# Mutating a minibinder against UPF0336 protein SacxiDRAFT_1657

The target is UPF0336 protein SacxiDRAFT_1657, from Actinomycetes.

Target sequence: MVVDGLRPHCPRPTAASAAPEAGSLPFVPLDPSFAGRTYPPTTTYEVSRAKIAEFAEAIGDDNPLYRDPDAARSAGYPDVIAPPTFLTIINLASINAIVADPELGLDYSRMVHGDQRFTHHRPVHAGDVLRLTTHIDDVFARAGNDFLNVRADVETTAGEAVCTTHAQLVVRGE

Starting binder sequence: VRIVVRPGFVQILDGGWIEIDLRFTDDAILVALRASADEPEEVFRYDRRTGTLTPAPSPFPAR

This is the structural model for those sequences.
Amino acid sequence: MVVDGLRPHCPRPTAASAAPEAGSLPFVPLDPSFAGRTYPPTTTYEVSRAKIAEFAEAIGDDNPLYRDPDAARSAGYPDVIAPPTFLTIINLASINAIVADPELGLDYSRMVHGDQRFTHHRPVHAGDVLRLTTHIDDVFARAGNDFLNVRADVETTAGEAVCTTHAQLVVRGE
Amino acid sequence: VRIVVRPGFVQILDGGWIEIDLRFTDDAILVALRASADEPEEVFRYDRRTGTLTPAPSPFPAR
Repeated sequence: MVVDGLRPHCPRPTAASAAPEAGSLPFVPLDPSFAGRTYPPTTTYEVSRAKIAEFAEAIGDDNPLYRDPDAARSAGYPDVIAPPTFLTIINLASINAIVADPELGLDYSRMVHGDQRFTHHRPVHAGDVLRLTTHIDDVFARAGNDFLNVRADVETTAGEAVCTTHAQLVVRGE
Repeated sequence: VRIVVRPGFVQILDGGWIEIDLRFTDDAILVALRASADEPEEVFRYDRRTGTLTPAPSPFPAR
């Protein structure tokens, strides 16, 4: 391919040839009626001792409840438990469901996380087999940005509630 | 309490927390922790510029 090294950037349109349209598209907020939308449950995630230990090591937490089943059982748990933020590793599925919804049409490049909450109904332990179900709890606009309050209900395959997560996603209008 | 800050998330060390509430701003991460429904939350501010973690007033609504 012959590359024109004398033109390192594209010519800019002149004002006579391509003035921007007056009244460029204004910010159009997401429809608030998307609040209440629920996505199908994820595939299952089986919590293993090895993944818990790997996570604990990566964060530098040497708590024996994450590594030693005898210590965990002595403390009254069925098996080693996960650190309190462990479910971050599957919570991304909640964000992916939102991003993948074609009716929302979100521009991922303009999206940032705001607030995040984990509310545990019990600790996660090795042997749990989990699914997560994503809900849009609220949709509103403020100062030219869209806000989505997203909830994930994390349950065992038997339907036992383990954790509820909340996240606020901010989609910039600019 | 000890925290680990990574791009896109915060991990809380020393287990026993049933509720973790995080707010990310340009200059800080606010962290509210509760060990049980009957205990008061503990709230901290992580300053992104200095890397310091200090007690802080809660920015979250009462629960």

All structures and effects on binding described here are computed predictions, not laboratory measurements.

## Tyrosine in place of Ile18

The starting design, our first incumbent, has no reliable placement on the target, so Ile18, on its third strand, has no known partners. With tyrosine there, interaction is predicted to be disfavoured. The candidate's placement is also uncertain, leaving no contacts to explain the result.

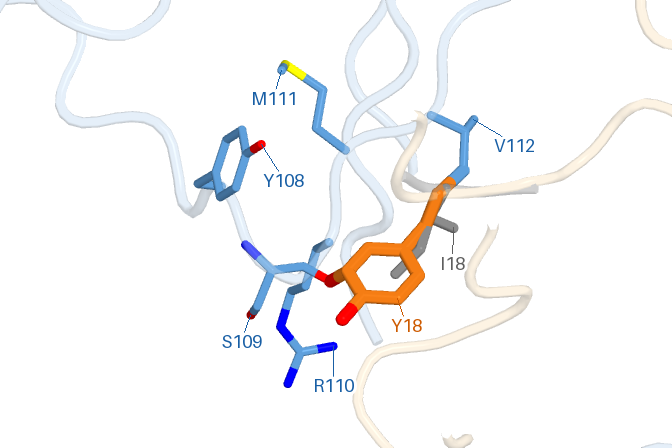
Tyrosine (orange) in place of Ile18 (gray), with the old binder overlaid on the new pose, near target Tyr108 to Val112 (blue). Only one of the repeated predictions is pictured each time, with dashes for its possible hydrogen bonds; only those that persist from model to model count as bonds in the text.

## Methionine in place of Ile20

Binder Ile20, on the same strand, also lacks assignable contacts. There is reason to expect that methionine makes binding weaker. No dependable complex emerges, though losing a β-branched residue may destabilize the strand.

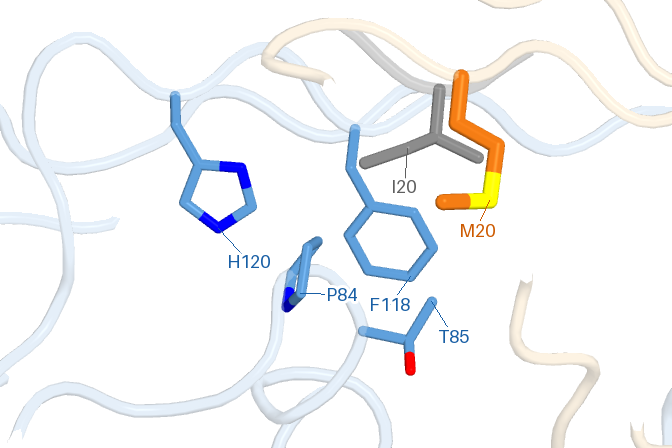
Methionine in place of Ile20, near target Pro84, Thr85, Phe118 and His120.

## Threonine in place of Val10

Threonine resembles Val10, on the binder's second strand, in shape but carries a hydroxyl. The prediction is that it weakens binding. Contacts are unresolved before and after; perhaps this position needs to be nonpolar.

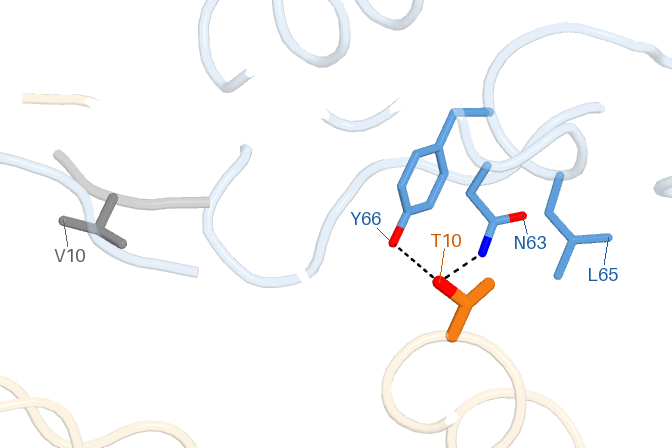
Threonine in place of Val10, with the old binder overlaid on the new pose, near target Asn63, Leu65 and Tyr66.

## Lysine in place of Arg6

Lysine preserves the charge of Arg6, a first-strand binder residue with unknown partners. The takeaway is that predicted binding holds roughly steady. The docking remains uncertain, and the starting design stays the incumbent.

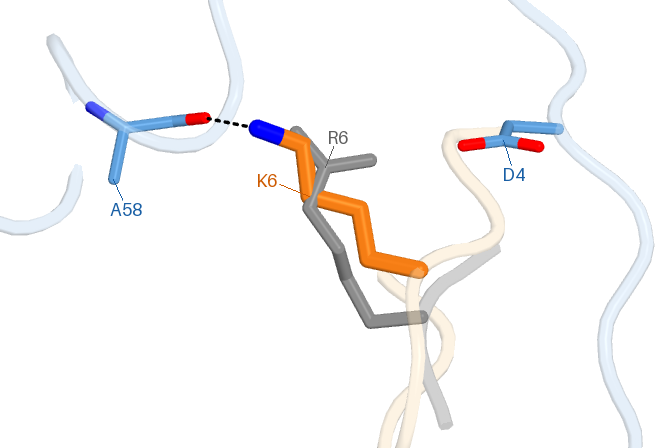
Lysine in place of Arg6, near target Asp4 and Ala58.

## Methionine in place of Phe9, lysine in place of Glu19

This candidate removes a ring from the binder's second strand and reverses a charge on its third, at positions without established contacts. Here the pair lowers predicted binding. No trustworthy structure explains why, and neither mutation can be singled out.

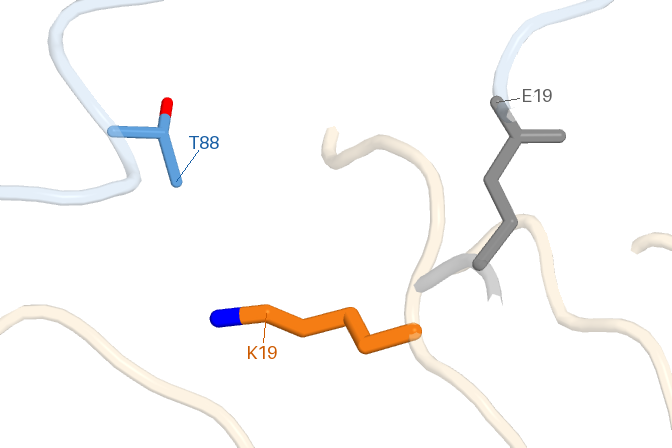
Lysine in place of Glu19, with the old binder overlaid on the new pose, near target Thr88.

## Lysine in place of Ile18, leucine in place of Thr25

Neither binder Ile18 nor loop residue Thr25 has a defined partner. Checked computationally, the pair looks like a large upgrade, and this candidate becomes the incumbent.

The binder now docks convincingly. Its Lys18 backbone hydrogen-bonds to both the backbone and side chain of target His120, as the third strand pairs with a target strand. Leu25 makes no lasting contact. Lysine may suit an exposed strand edge, or leucine may help the fold; their contributions cannot be separated.

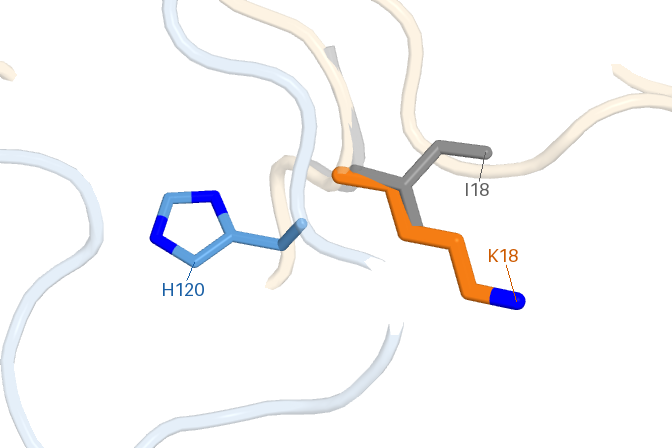
Lysine in place of Ile18, beside target His120.

## Tryptophan in place of Ile20, aspartate in place of Arg23

Binder Ile20 rests against target Pro84, Thr85 and Phe118, pairing backbones with the last, while binder Arg23 forms a salt bridge with target Asp115. With both mutations, interaction is predicted to be strongly disfavoured. The docking becomes unreliable. Tryptophan may be too bulky, aspartate may repel Asp115, or both.

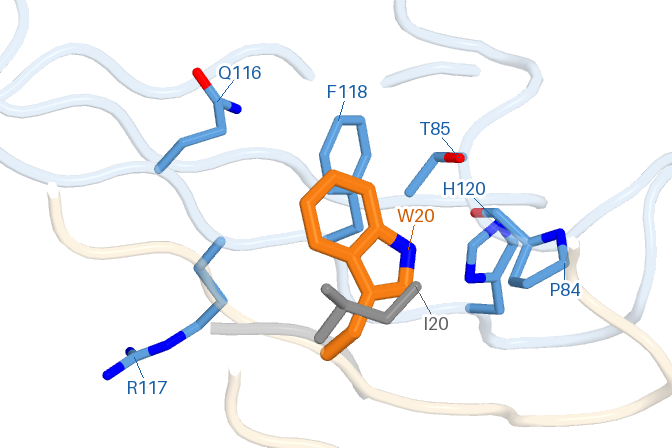
Tryptophan in place of Ile20, overlaid on the earlier pose, near target Pro84, Thr85 and Phe118.

## Threonine in place of Ile12

On the binder's second strand, Ile12 touches target Thr85 and hydrogen-bonds to it through the binder backbone. There is reason to expect that threonine makes binding much weaker. No clear arrangement survives. Since threonine could offer the same backbone bond, lost hydrophobic bulk is the likelier cause.

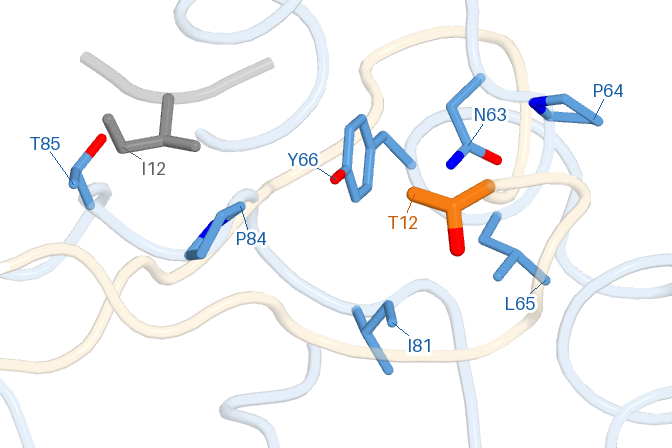
Threonine in place of Ile12, overlaid on the earlier pose, near target Tyr66, Ile81, Pro84 and Thr85.

## Asparagine in place of Ile12

An amide now replaces the same binder side chain beside target Thr85. In the prediction, it greatly weakens binding. The complex again loses definition. Two polar replacements suggest that position 12 needs hydrophobicity, possibly for the binder's own fold.

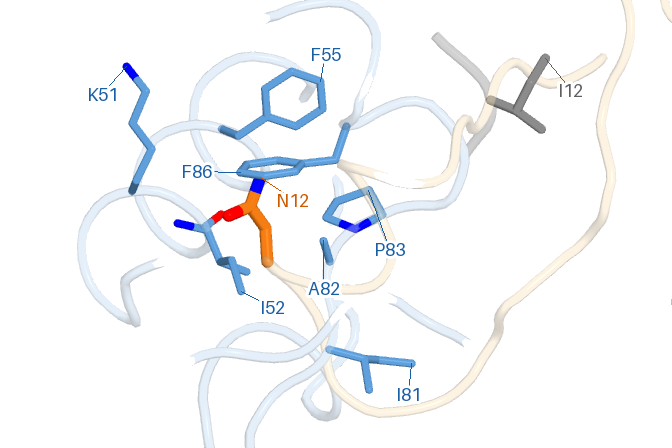
Asparagine in place of Ile12, overlaid on the earlier pose, near target Phe55, Ile81, Pro83 and Phe86.

## Glutamine in place of Gly16

Gly16 sits in a binder loop without a consistent target partner. The takeaway for glutamine is that predicted binding improves, and the mutation is carried forward.

Gln16 hydrogen-bonds to target Tyr66 and lies against target Ile81, probably spanning a gap that glycine cannot. Binder Lys18 also trades its bond to the side chain of target His120 for one from its own side chain to that residue's backbone.

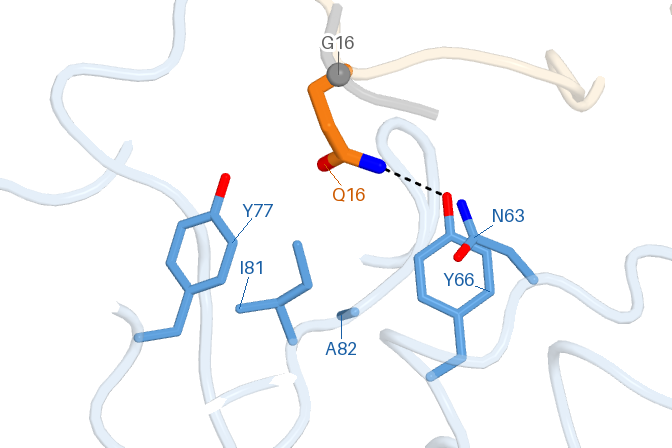
Glutamine in place of Gly16, near target Tyr66, Ile81 and Ala82.

## Threonine in place of Gln11

Gln11, on the binder's second strand, contacts target Phe55, Ile59 and Thr85, hydrogen-bonding to the last. Here threonine keeps predicted binding about steady, and the incumbent stands.

Thr11 retains the Ile59 contact and Thr85 bond but loses Phe55, which a new bond to the backbone of target Pro84 may offset. Binder Ile12 shifts from Thr85 to Pro84, and binder Val10 takes over the backbone bond to Thr85.

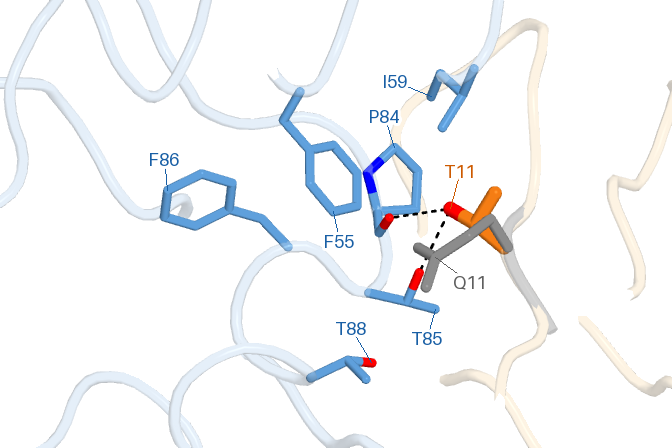
Threonine in place of Gln11, near target Phe55, Ile59, Pro84 and Thr85.

## Leucine in place of Ile20, glutamate in place of Arg63

Binder Ile20 sits against target Pro84 and Phe118, while the binder's terminal Arg63 touches target Arg117 despite their like charges. Computationally, the pair looks like a severe downgrade. The candidate has no dependable placement. Glutamate should relieve the repulsion, so leucine's different branching is a suspect, but neither mutation is tested alone.

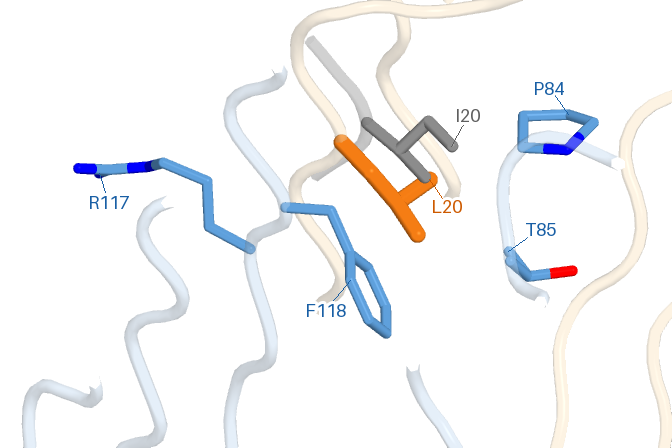
Leucine in place of Ile20, overlaid on the earlier pose, near target Pro84, Thr85 and Phe118.

## Arginine in place of Leu13

Leu13, in a binder loop, leans on target Ile59 and Asp61. With arginine, interaction is expected to be disfavoured. Arg13 keeps both contacts and also reaches target Gly60, bonding to its backbone, while binder Lys18 reverts to its earlier bonding with target His120. The added bond may not repay the cost of placing a charge against nonpolar Ile59.

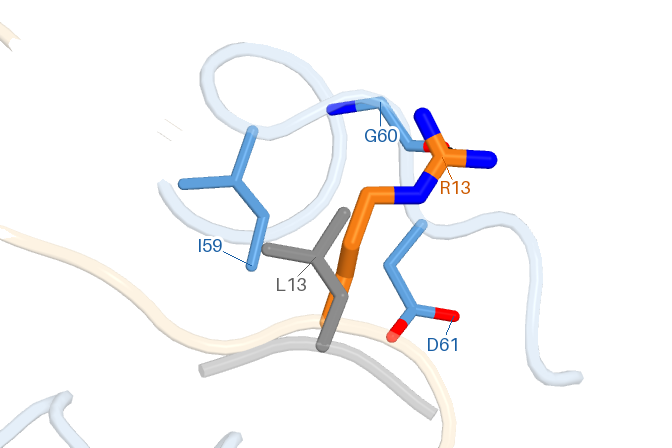
Arginine in place of Leu13, near target Ile59, Gly60 and Asp61.

## Alanine in place of Gly8

Binder Gly8 occupies a loop and makes no persistent target contact. As modelled, alanine weakens binding. Ala8 finds no partner either. Elsewhere, binder Phe9 settles against target Thr88 and binder Gln16 bonds to the backbone of target Ala82, but binder Ile12 loses its bond to target Thr85 and binder Arg63 its packing with target Arg117. The turn may need backbone angles that favour glycine.

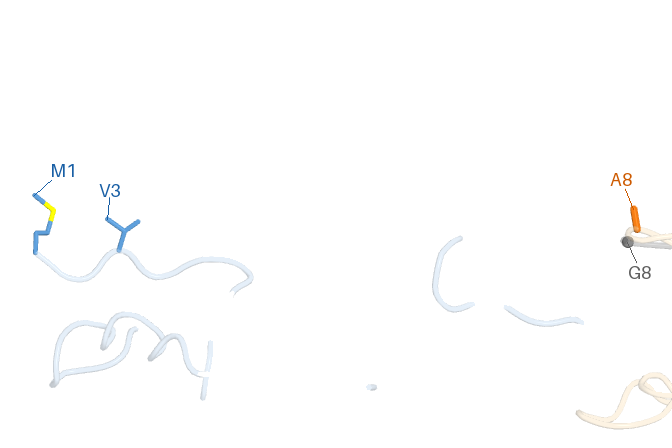
Alanine in place of Gly8, near target Met1 and Val3.

## Tryptophan in place of Phe9, tyrosine in place of Lys18

Binder Phe9 only grazes target Thr88, whereas binder Lys18 hydrogen-bonds to target His120. The takeaway for this pair is that predicted binding deteriorates sharply. No credible docking remains. Tyrosine at position 18 also fares poorly in the starting design, which makes it a plausible cause, although tryptophan may contribute.

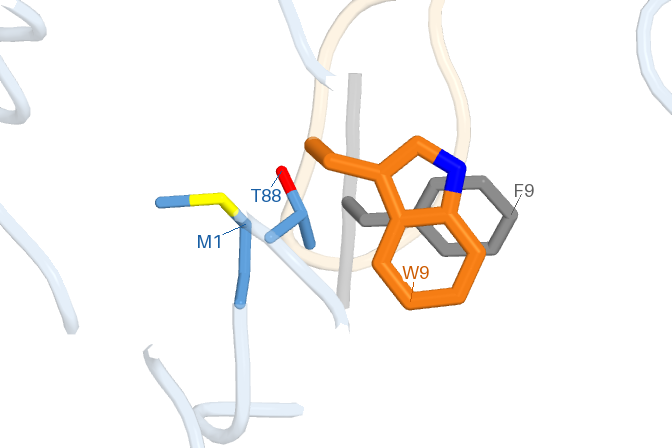
Tryptophan in place of Phe9, overlaid on the earlier pose, near target Met1 and Thr88.

## Tyrosine in place of Phe9

This mutation adds a hydroxyl to the binder ring that brushes target Thr88. Here predicted binding stays about level, and the incumbent is retained. Tyr9 remains peripheral, which probably explains the indifference. Binder Arg6 gains a bond to the backbone of target Ala58, while binder Arg63 stops resting on target Arg117.

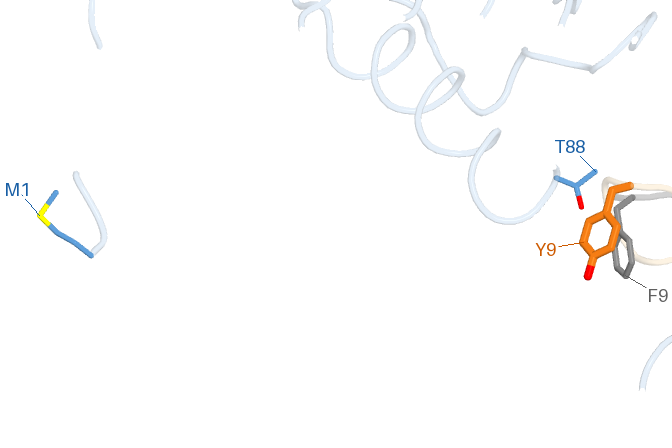
Tyrosine in place of Phe9, near target Met1 and Thr88.

## Histidine in place of Gln11

Binder Gln11 still lies against target Phe55, Ile59 and Thr85. Checked computationally, histidine looks like an upgrade, and this candidate becomes the incumbent.

His11 keeps Phe55, Ile59 and the hydrogen bond to Thr85, though it no longer packs against Thr85. Binder Ile12 loses its Thr85 contacts, and binder Gln16 gains a bond to the backbone of target Ala82. A flat, polar ring may fit the nonpolar patch better than a flexible amide, but the contacts alone do not establish this.

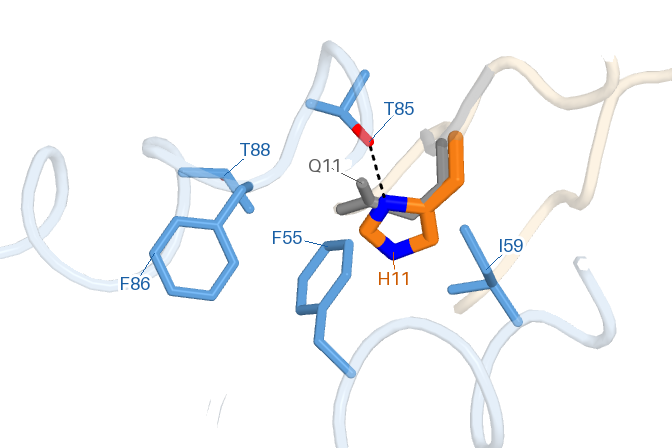
Histidine in place of Gln11, near target Phe55, Ile59 and Thr85.

## The design with His11, Gln16, Lys18 and Leu25

The best design overall carries these four mutations and is predicted to bind far better than the start, through a well-defined interface.

Final binder sequence: VRIVVRPGFVHILDGQWKEIDLRFLDDAILVALRASADEPEEVFRYDRRTGTLTPAPSPFPAR

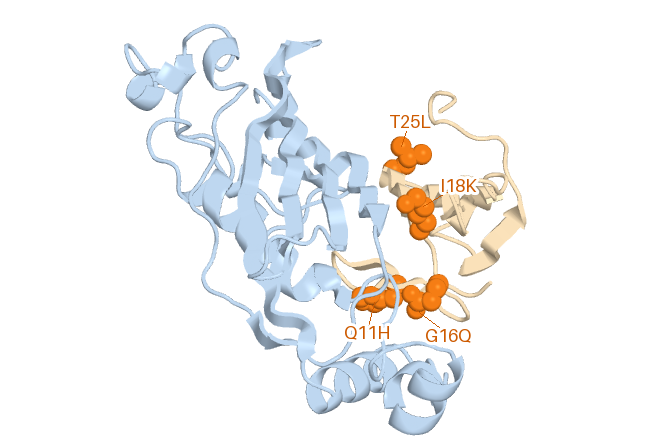
The final complex, with the target pale blue, the binder pale orange and the mutated side chains as orange spheres.

## What this target wants from a binder

The predictions favour strand pairing, with binder positions 18, 20, 22 and 24 bonded to the backbones of target His120, Phe118, Gln116 and Gly114. Along that strand, the best design has isoleucine at 20 against target Pro84 and Phe118, and its Asp21 and Arg23 form salt bridges with target Arg117 and Asp115. Lysine at 18 and leucine at 25 are supported only as a pair.

Beside the strand, the predictions favour histidine at binder position 11 against target Phe55, Ile59 and Thr85, nonpolar leucine at 13 against Ile59, and glutamine at 16 reaching target Tyr66 and Ile81.

They argue against small polar residues at binder position 12, arginine at 13 and alanine at 8. Every candidate that replaces Ile20 or puts tyrosine at 18 is also predicted to bind less well, although several of those carry a second mutation.